Redesigning an antibody Fv against bacterial ClpS

The surface this Fv covers on ClpS, the adapter protein of the ATP-dependent Clp protease, centres on a helix running through Arg59, Arg63, Ala66, Asp67 and Lys68. Beside it lie the turn and strand at Gly69 and Gln70, a loop with Asp34, Asp35 and Pro36, and another helix carrying Ala40 and Asp41. All structures and binding outcomes here are computed, not measured.

Target sequence: MPDDTPTQRQEDDTEFESELPTVVAPKVALVFHDDPETPADFVLHLLERFCGQDETRAREIVRRLADKGQAVAGEFNQAVGRIKLGQVQEAARGKYPFRATLEPLD

Starting Fv: VH: QVQLQQSGAELVRPGTSVKVSCKASGYDITVYSIEWIKQRPGQGLEWIGVIYFDDGNTNYNEKFRVKATLTADKSSSTAYMQLSSLTSDDSAVYFCARSARPYWGQGTLVTVSA VL: DIVMTQAAPSVPVTPGESVSISCRSSKSLVDSFGITQLFWFLQRPGQSPQVLIYRASNRYSGVPDRFSGSGSGTAFTLRISRVEAEDVGVYYCMQNLQQPLTFGSGTRLEIK

The predicted pose of the binder on its target:
């Protein structure tokens, strides 16, 4: 049976395929840090808007953050994690002393 | 302002049950849980357990798992602790407290007297 | 269960002087983020406990700066400088690393 894979006109995606077979994309944790001034509803917003958390999970993360002082907001590959970090920091800029970091996952 | 208002003192007989309430106000009750703590006269503090308003989930100190039942009513912002099969060892002040950013209620004295 | 030990049941102090209250835990209270999960509370006579210090060294809102917490791992100290009469009461440490949450037996601060 001949291969009938249709040749579709693709947007030229010039990203290279993973021809680096031994390289695994690094994973990072986006870690939120507790502070006395940032409101819980703002943190919920960040988690839902930028970190891919549904309401139930976001509330659990907010509880953990308040209780323990730090909480993982999400796990991402490093490139995506940097984007998410930038998004949450920019959302808080000039409003709250909110702080997040990227931590290696091992 | 954060406030945890507990129900009044109870004088009860051995073998009965009692239910203590803790009404929360002044903060987002779906974020913080309610802890329950026992203090016998002139003695230290014992953690009984925790309850979450959002989903009613609980966790108990094993010492109190049979003795205490924690419930919560999100619509009234009130947490409850029921103590069953009361004995004199249950005579104590019972506190509710907000987790994480602790604020303690005023305490409820339970006296079990034959 | 994590055992919290306050070896001194009471500590006498003269107003205006400083005092330290010690607490030890049966295991490290440092969590996976490197945060020490240790509280200090004060219970004044006839009152409910109030938080003084969270995460070993952070003063709670409204707590005077003459209260300070220090320590790591399994050994912790609450220092009270320039003790005032209203500082009398029982001081408790509590661990928040794991459930069940556990308290030290308390140290009574007494004016001599």
């Amino acid at each position: 049976m001949p291969d009938d894979t249709p040749t579709q006109r693709q947007e030229d995606d010039t990203e290279f395929e993973s021809e680096l077979p031994t390289v695994v994309a690094p994973k990072v944790a986006l870690v939120f840090h507790d502070d006395p001034e940032t409101p819980a509803d703002f943190v919920l917003h960040l988690l839902e808007r930028f970190c891919g958390q549904d309401e139930t999970r976001a509330r659990e993360i907010v509880r953990r953050l308040a209780d323990k002082g730090q909480a993982v907001a999400g796990e991402f590959n490093q490139a995506v994690g940097r984007i998410k970090l930038g998004q949450v920091q920019e959302a808080a800029r000039g409003k709250y002393p909110f702080r997040a970091t990227l931590e290696p996952l091992d | 302002q954060v406030q945890l208002q507990q129900s009044g003192a109870e004088l009860v007989r051995p073998g009965t049950s009692v239910k203590v309430s803790c009404k929360a106000s002044g903060y987002d009750i779906t974020v913080y849980s309610i802890e329950w703590i026992k203090q016998r006269p002139g003695q230290g503090l014992e953690w009984i357990g925790v309850i979450y308003f959002d989903d009613g989930n609980t966790n108990y100190n094993e010492k109190f798992r049979v003795k205490a039942t924690l419930t919560a009513d999100k619509s009234s912002s009130t947490a409850y602790m029921q103590l069953s099969s009361l004995t004199s060892d249950d005579s104590a002040v019972y506190f509710c407290a907000r987790s994480a950013r602790p604020y303690w209620g005023q305490g409820t004295l339970v006296t079990v007297s034959a | 269960d994590i055992v919290m030990t306050q070896a001194a049941p009471s500590v006498p102090v003269t107003p205006g002087e400083s005092v330290s209250i010690s607490c030890r835990s049966s295991k490290s209270l440092v969590d996976s983020f490197g945060i020490t999960q240790l509280f200090w509370f004060l219970q004044r006579p006839g009152q409910s406990p109030q938080v003084l210090i969270y995460r070993a060294s952070n003063r709670y809102s409204g707590v005077p700066d003459r209260f300070s917490g220090s320590g790591s791992g399994t050994a912790f100290t609450l220092r009270i400088s320039r003790v005032e009469a209203e500082d009398v009461g029982v001081y408790y440490c509590m661990q928040n690393l794991q459930q069940p949450l556990t308290f030290g037996s308390g140290t009574r601060l007494e004016i001599k």

Numbering is sequential along each chain. Antibody residues are labelled VH or VL, and unlabelled residues belong to ClpS. Each mutant is built on, and compared with, the best design so far, which I call the reference.

Mutant 1. Predicted affinity following VH Asp28Asn and VL Asp31Asn turns out higher. In CDR-H1, VH Asp28 forms a salt bridge with Arg59, whereas VH Asn28 hydrogen bonds to Asp41. In CDR-L1, VL Asp31 only grazes Lys68, whereas VL Asn31 bonds to its backbone. An amide can donate hydrogen bonds that a carboxylate cannot, which plausibly helps at both sites, though their contributions cannot be separated. The backbone at VH Thr30 and VH Val31 also gains bonds to Arg63, and VH Asp54 settles against Arg59, while a few VL contacts lapse, including VL Phe33 with ClpS Val31. This becomes the reference.

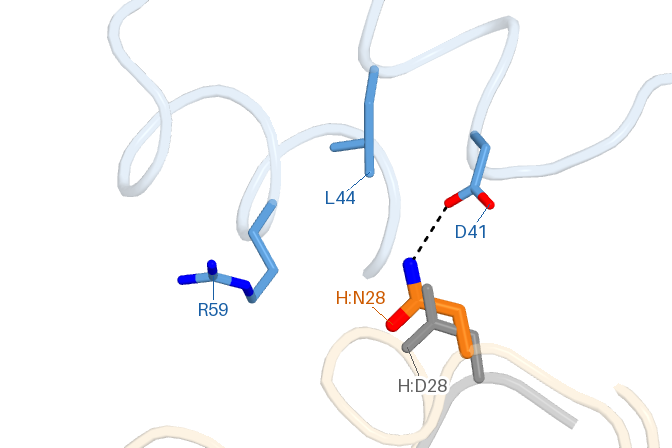
VH Asp28Asn beside Asp41, Leu44 and Arg59, with the old side chain gray, the new one orange and target residues blue. Only one of the repeated predictions is pictured each time, with dashes for its possible hydrogen bonds; the discussion ignores those that don't recur across predictions.

Mutant 2. The variant with VH Ile29Val and VH Asp55Ser shows essentially unchanged predicted binding. These positions, in CDR-H1 and CDR-H2, make no lasting contact with ClpS before or after, so trimming a methyl group and removing a charge apparently matter little. The reference stays.

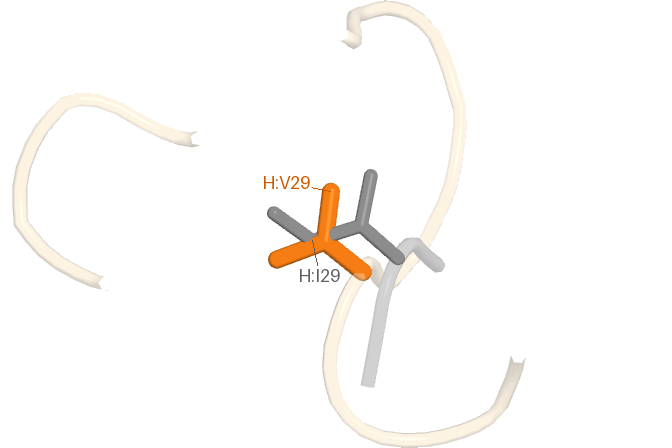
VH Ile29Val, with no target residue near enough to draw.

Mutant 3. The computed affinity of the VH Arg101His and VL Ile35Phe variant comes out far behind the reference. VH Arg101, in CDR-H3, forms a salt bridge with Asp34 and a hydrogen bond to the Asp35 backbone. Histidine, shorter and mostly neutral, keeps neither. VL Ile35 rests against Gly69 and Gln70, but the Fv moves and VL Phe35 meets His33, Arg99 and Thr101 instead. The CDR-H1 backbone bonds to Arg63 also go. Lost charge pairing and added bulk could both contribute.

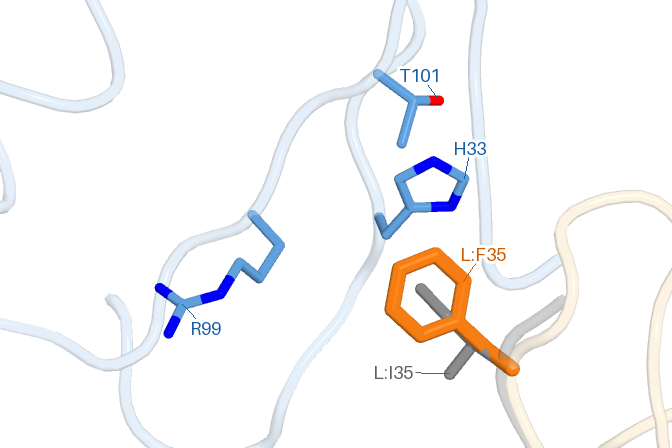
VL Ile35Phe with ClpS His33, Arg99 and Thr101, the old binder laid onto the new pose.

Mutant 4. Relative to the reference, VH Tyr52His and VH Arg101Tyr make the Fv a much poorer predicted binder. VH Tyr52, in CDR-H2, lies against Arg63, where an aromatic ring suits the arginine's flat, charged end. Neither VH His52 nor VH Tyr101 holds on to ClpS, and the Fv docks differently. Tyrosine has size but no positive charge for Asp34, which may explain part of the loss.

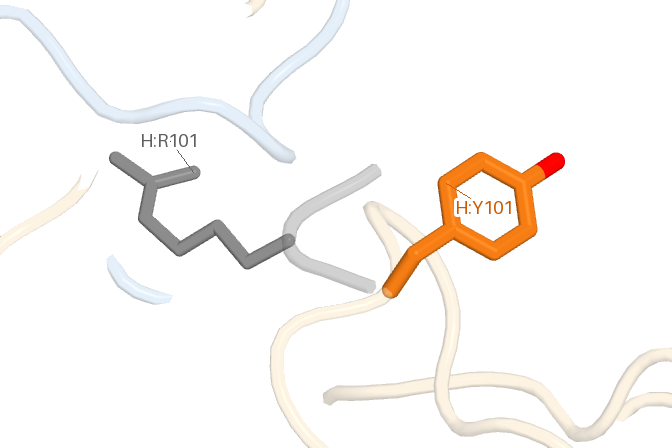
VH Arg101Tyr with the old binder laid onto the new pose and no target residue close enough to show.

Mutant 5. With VL Tyr54Trp and VL Arg55Ala, modelled affinity is much lower. VL Arg55, in CDR-L2, lies against Asp34, pairs with its charge and hydrogen bonds to the Ala66 backbone. Alanine does none of this. At the adjacent framework position, VL Tyr54 just brushes Pro36, while the larger tryptophan contacts Asp35, Pro36 and Pro97. The Fv is displaced and loses its backbone bonds to Arg63, so the extra aromatic surface seems a poor trade for an arginine linking the acidic loop to the helix.

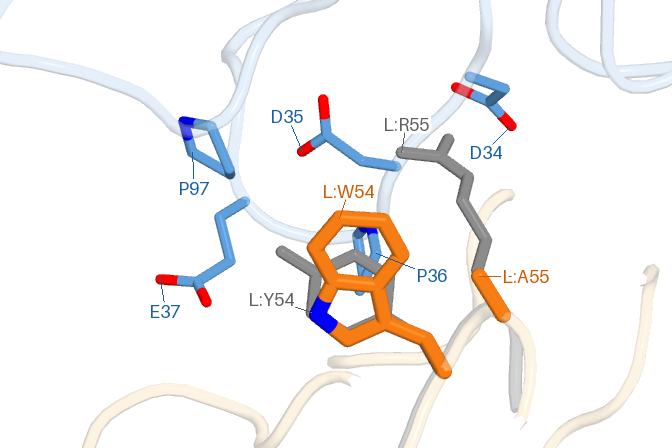
VL Arg55Ala and VL Tyr54Trp near Asp34, Asp35, Pro36, Glu37 and Pro97, the old binder laid onto the new pose.

Mutant 6. The VH Ser99Pro and VH Ala100Val variant shows sharply reduced predicted binding. In the reference, VH Ser99 skims Asp67 and VH Ala100 fits against Ala66 and Asp67. The mutant cannot be placed reliably, so there are no new contacts to read. Proline may distort CDR-H3, and branched valine may crowd a spot that suits a methyl group.

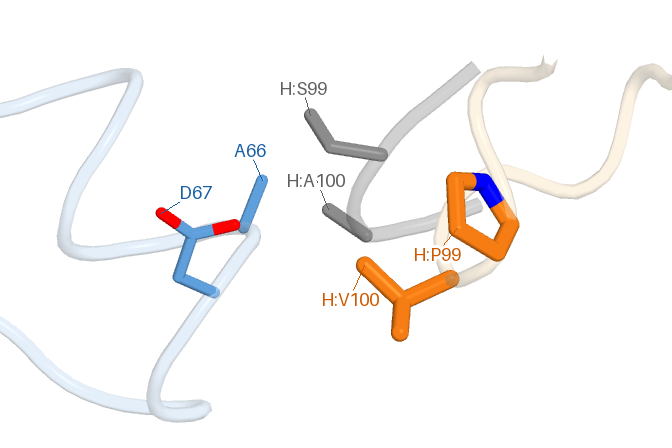
VH Ala100Val and VH Ser99Pro beside Ala66 and Asp67, the variant laid onto the earlier design's pose.

Mutant 7. Set against the reference, VH Asp54Glu with VL Ile35Asp comes out far behind in predicted affinity. VH Asp54, in CDR-H2, forms salt bridges with Arg59 and Arg63, and VL Ile35 covers Gly69 and Gln70. Again no trustworthy complex emerges. Glutamate keeps the charge but extends it further, while aspartate puts a charge where a hydrophobic side chain sat. Either could be responsible.

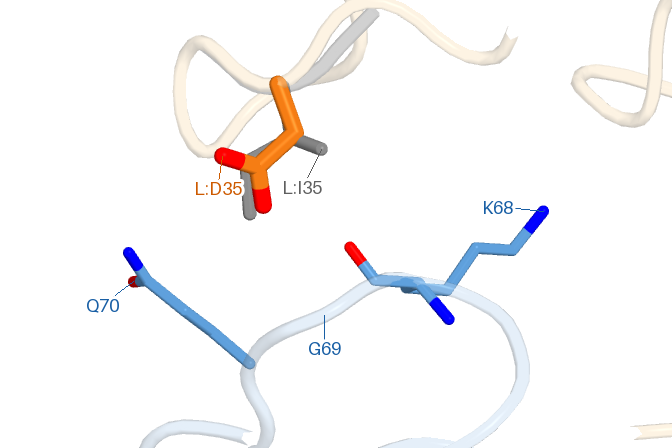
VL Ile35Asp near Lys68, Gly69 and Gln70, the variant laid onto the earlier design's pose.

Mutant 8. VH Asp54Thr and VH Arg101Gly together give a far poorer binder in the model. VH Thr54 leaves Arg59 and Arg63 unpaired, and VH Gly101 trades Asp34 and Asp35 for a glancing contact with Glu37. The Fv adopts another orientation, as might be expected when charge pairing is removed at both the basic helix and the acidic loop.

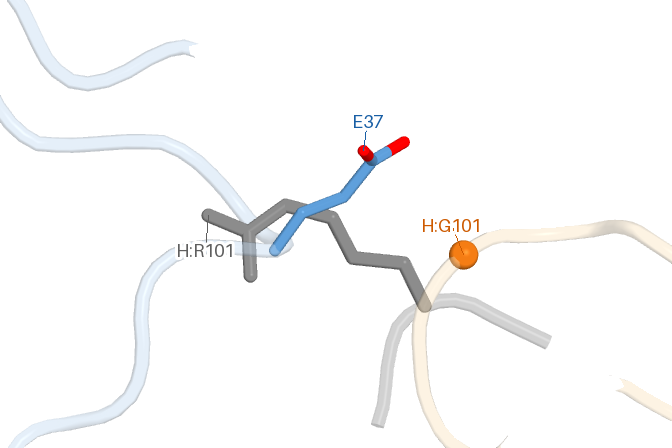
VH Arg101Gly near Glu37, the old binder laid onto the new pose.

Mutant 9. Predicted affinity following VH Tyr52Pro and VH Arg101Asp drops steeply. Proline removes the ring that lies against Arg63 and may bend CDR-H2. Aspartate reverses the charge facing Asp34 and Asp35, which should be repulsive. These are chemical inferences only, since the model finds no convincing placement.

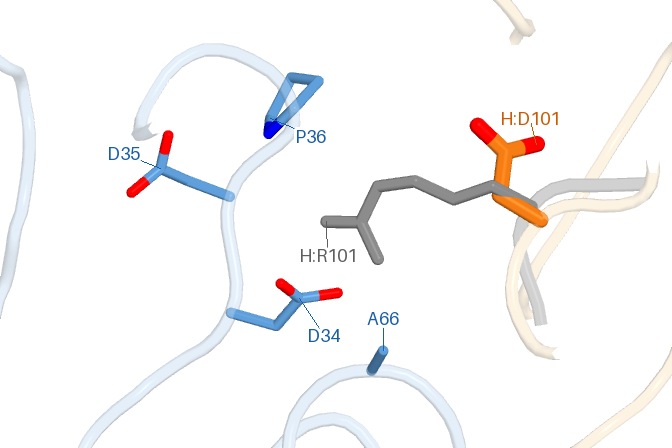
VH Arg101Asp with Asp34, Asp35, Pro36 and Ala66, the variant laid onto the earlier design's pose.

Mutant 10. The variant with VH Ser33Gly and VL Gln99Glu shows improved predicted binding. Neither position, in CDR-H1 and CDR-L3 respectively, engages ClpS consistently before or after, so the contacts do not explain the gain. Loop flexibility or longer-range electrostatics might play a part. This becomes the reference, with the changes from mutant 1 retained.

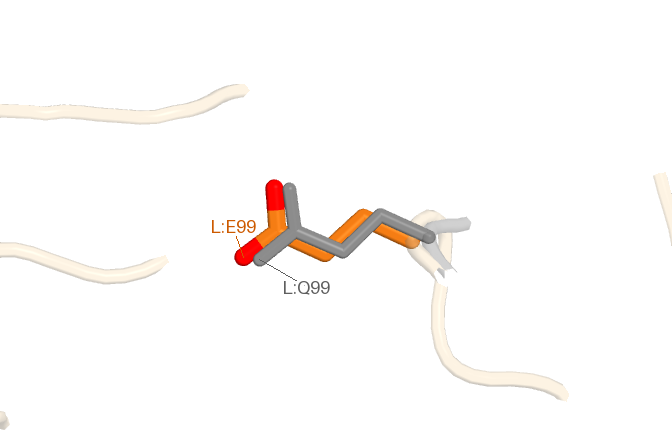
VL Gln99Glu, with no target residue within drawing range.

Mutant 11. The computed affinity of the VH Ile34Met and VH Asp55Ser variant comes out behind the new reference. Old and new side chains alike stay clear of ClpS, so the contacts offer no explanation. VH Asp55Ser was also part of the neutral mutant 2, which points tentatively to the methionine disturbing support for CDR-H1, but the background and partner change both differ.

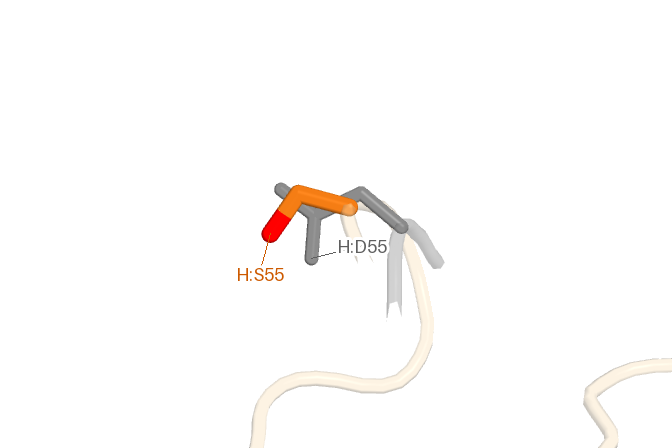
VH Asp55Ser, with no target residue nearby to draw.

Mutant 12. Relative to the reference, VH Asp54Gly and VL Phe33Leu make the Fv a far weaker predicted binder. Glycine gives up the salt bridges to Arg59 and Arg63. In CDR-L1, VL Phe33 leans on Gln70, whereas leucine contacts Lys68. VH Thr30 also loses Arg63, and VH Ala100 loses Asp67. New contacts with Pro36 and the Thr38 backbone apparently do not compensate for the looser hold on the helix.

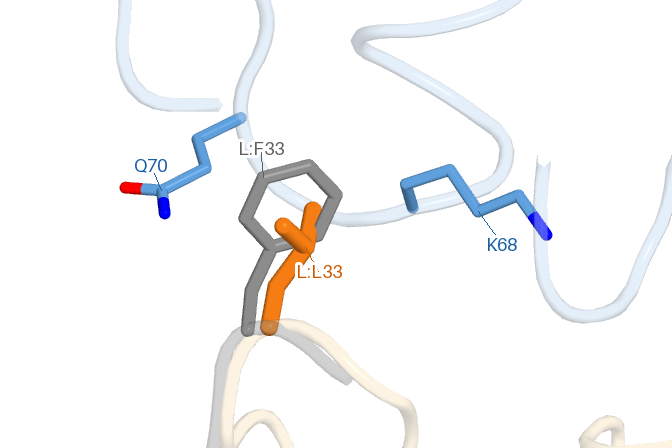
VL Phe33Leu beside Lys68 and Gln70, the old binder laid onto the new pose.

Mutant 13. Modelled affinity after VL Arg55Tyr and VL Asn96Phe turns out much lower. VL Tyr55 hydrogen bonds to Asp34 and touches Gly69, but lacks the arginine's salt bridge and its bond to the Ala66 backbone. In CDR-L3, VL Asn96 is only lightly in touch with Asp67 and Lys68, while phenylalanine presses against Asp67, and the Fv slides. A neutral hydrogen bond may be an inadequate substitute for the ion pair, and a nonpolar ring is an unpromising partner for aspartate.

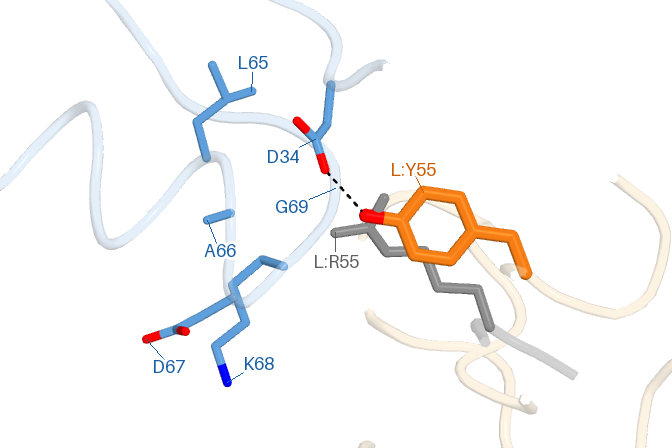
VL Arg55Tyr with Asp34, Leu65, Ala66, Asp67, Lys68 and Gly69.

Mutant 14. The VH Asp54Tyr and VL Phe33Leu variant shows greatly reduced predicted binding. VH Tyr54 still lies against Arg59, and this time VL Leu33 keeps the Gln70 contact. However, the salt bridges from VH position 54 vanish, along with the CDR-H1 backbone bonds to Arg63, and VH Asp55 pairs with Arg63 instead. Packing alone seems insufficient here, although the leucine, shared with mutant 12, could contribute to both losses.

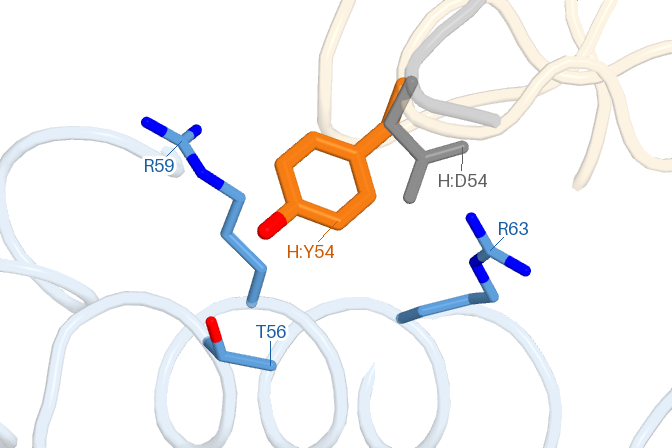
VH Asp54Tyr near Thr56, Arg59 and Arg63, the old binder laid onto the new pose.

Mutant 15. In predicted affinity, VL Gln37Lys with VL Arg55Ile comes out far behind the reference. In CDR-L1, VL Lys37 preserves the glutamine's hydrogen bond to the Asp67 backbone but no longer rests against Lys68, a like charge. VL Ile55 lets go of Asp34 and Ala66. The Fv repositions, and the VL Leu97 backbone loses its bond to Lys68. As with alanine and tyrosine at VL position 55, the missing positive charge is a likely factor.

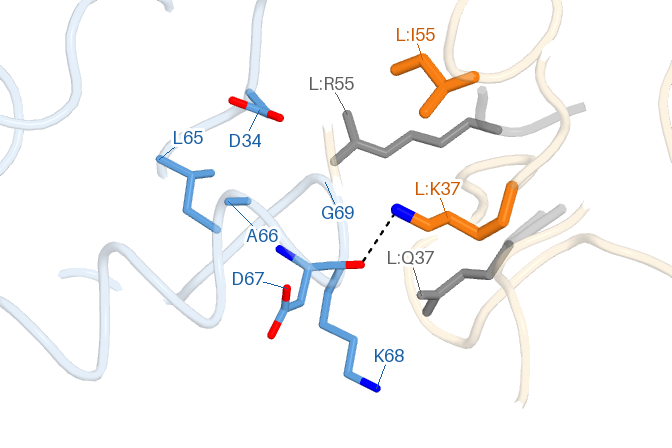
VL Arg55Ile and VL Gln37Lys with Asp34, Leu65, Ala66, Asp67, Lys68 and Gly69.

The best design overall is mutant 10, carrying VH Asp28Asn, VH Ser33Gly, VL Asp31Asn and VL Gln99Glu. It is predicted to bind far better than the starting Fv, with moderate confidence in the modelled interface.

Final Fv: VH: QVQLQQSGAELVRPGTSVKVSCKASGYNITVYGIEWIKQRPGQGLEWIGVIYFDDGNTNYNEKFRVKATLTADKSSSTAYMQLSSLTSDDSAVYFCARSARPYWGQGTLVTVSA VL: DIVMTQAAPSVPVTPGESVSISCRSSKSLVNSFGITQLFWFLQRPGQSPQVLIYRASNRYSGVPDRFSGSGSGTAFTLRISRVEAEDVGVYYCMQNLQEPLTFGSGTRLEIK

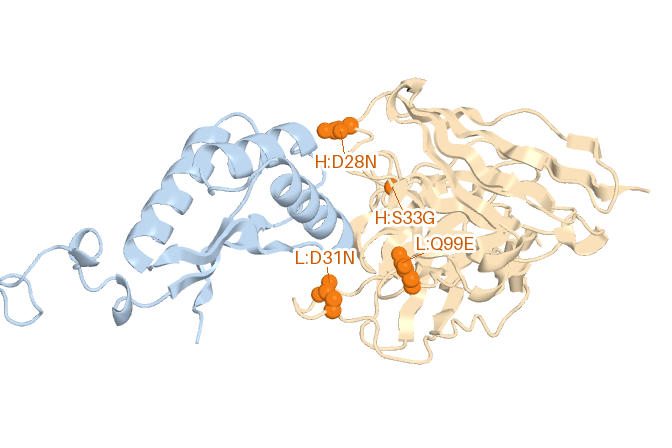
The whole final complex, with ClpS pale blue, the Fv pale orange and side chains that differ from the start as orange spheres.

So what does ClpS want? The predictions favor arginines at VH 101 and VL 55, converging on Asp34 and bonding to nearby backbone, and an aspartate at VH 54 facing Arg59 and Arg63. Every mutant replacing one of these fares far worse, though each carries a second change. Around them, the predictions favor aromatic rings at VH 52 and VL 33, a small alanine at VH 100 against Ala66 and Asp67, and isoleucine at VL 35 over Gly69 and Gln70. Neutral amides suit VH 28, VL 31 and VL 37, where they bond to Asp41 or the Asp67 and Lys68 backbone. VH Gly33 and VL Glu99 are worth keeping together despite their unexplained benefit. The things to avoid are neutralizing or reversing the paired charges, putting proline at VH 52 or VH 99, and accepting bulkier side chains for their new contacts when the Fv loses its hold on the helix.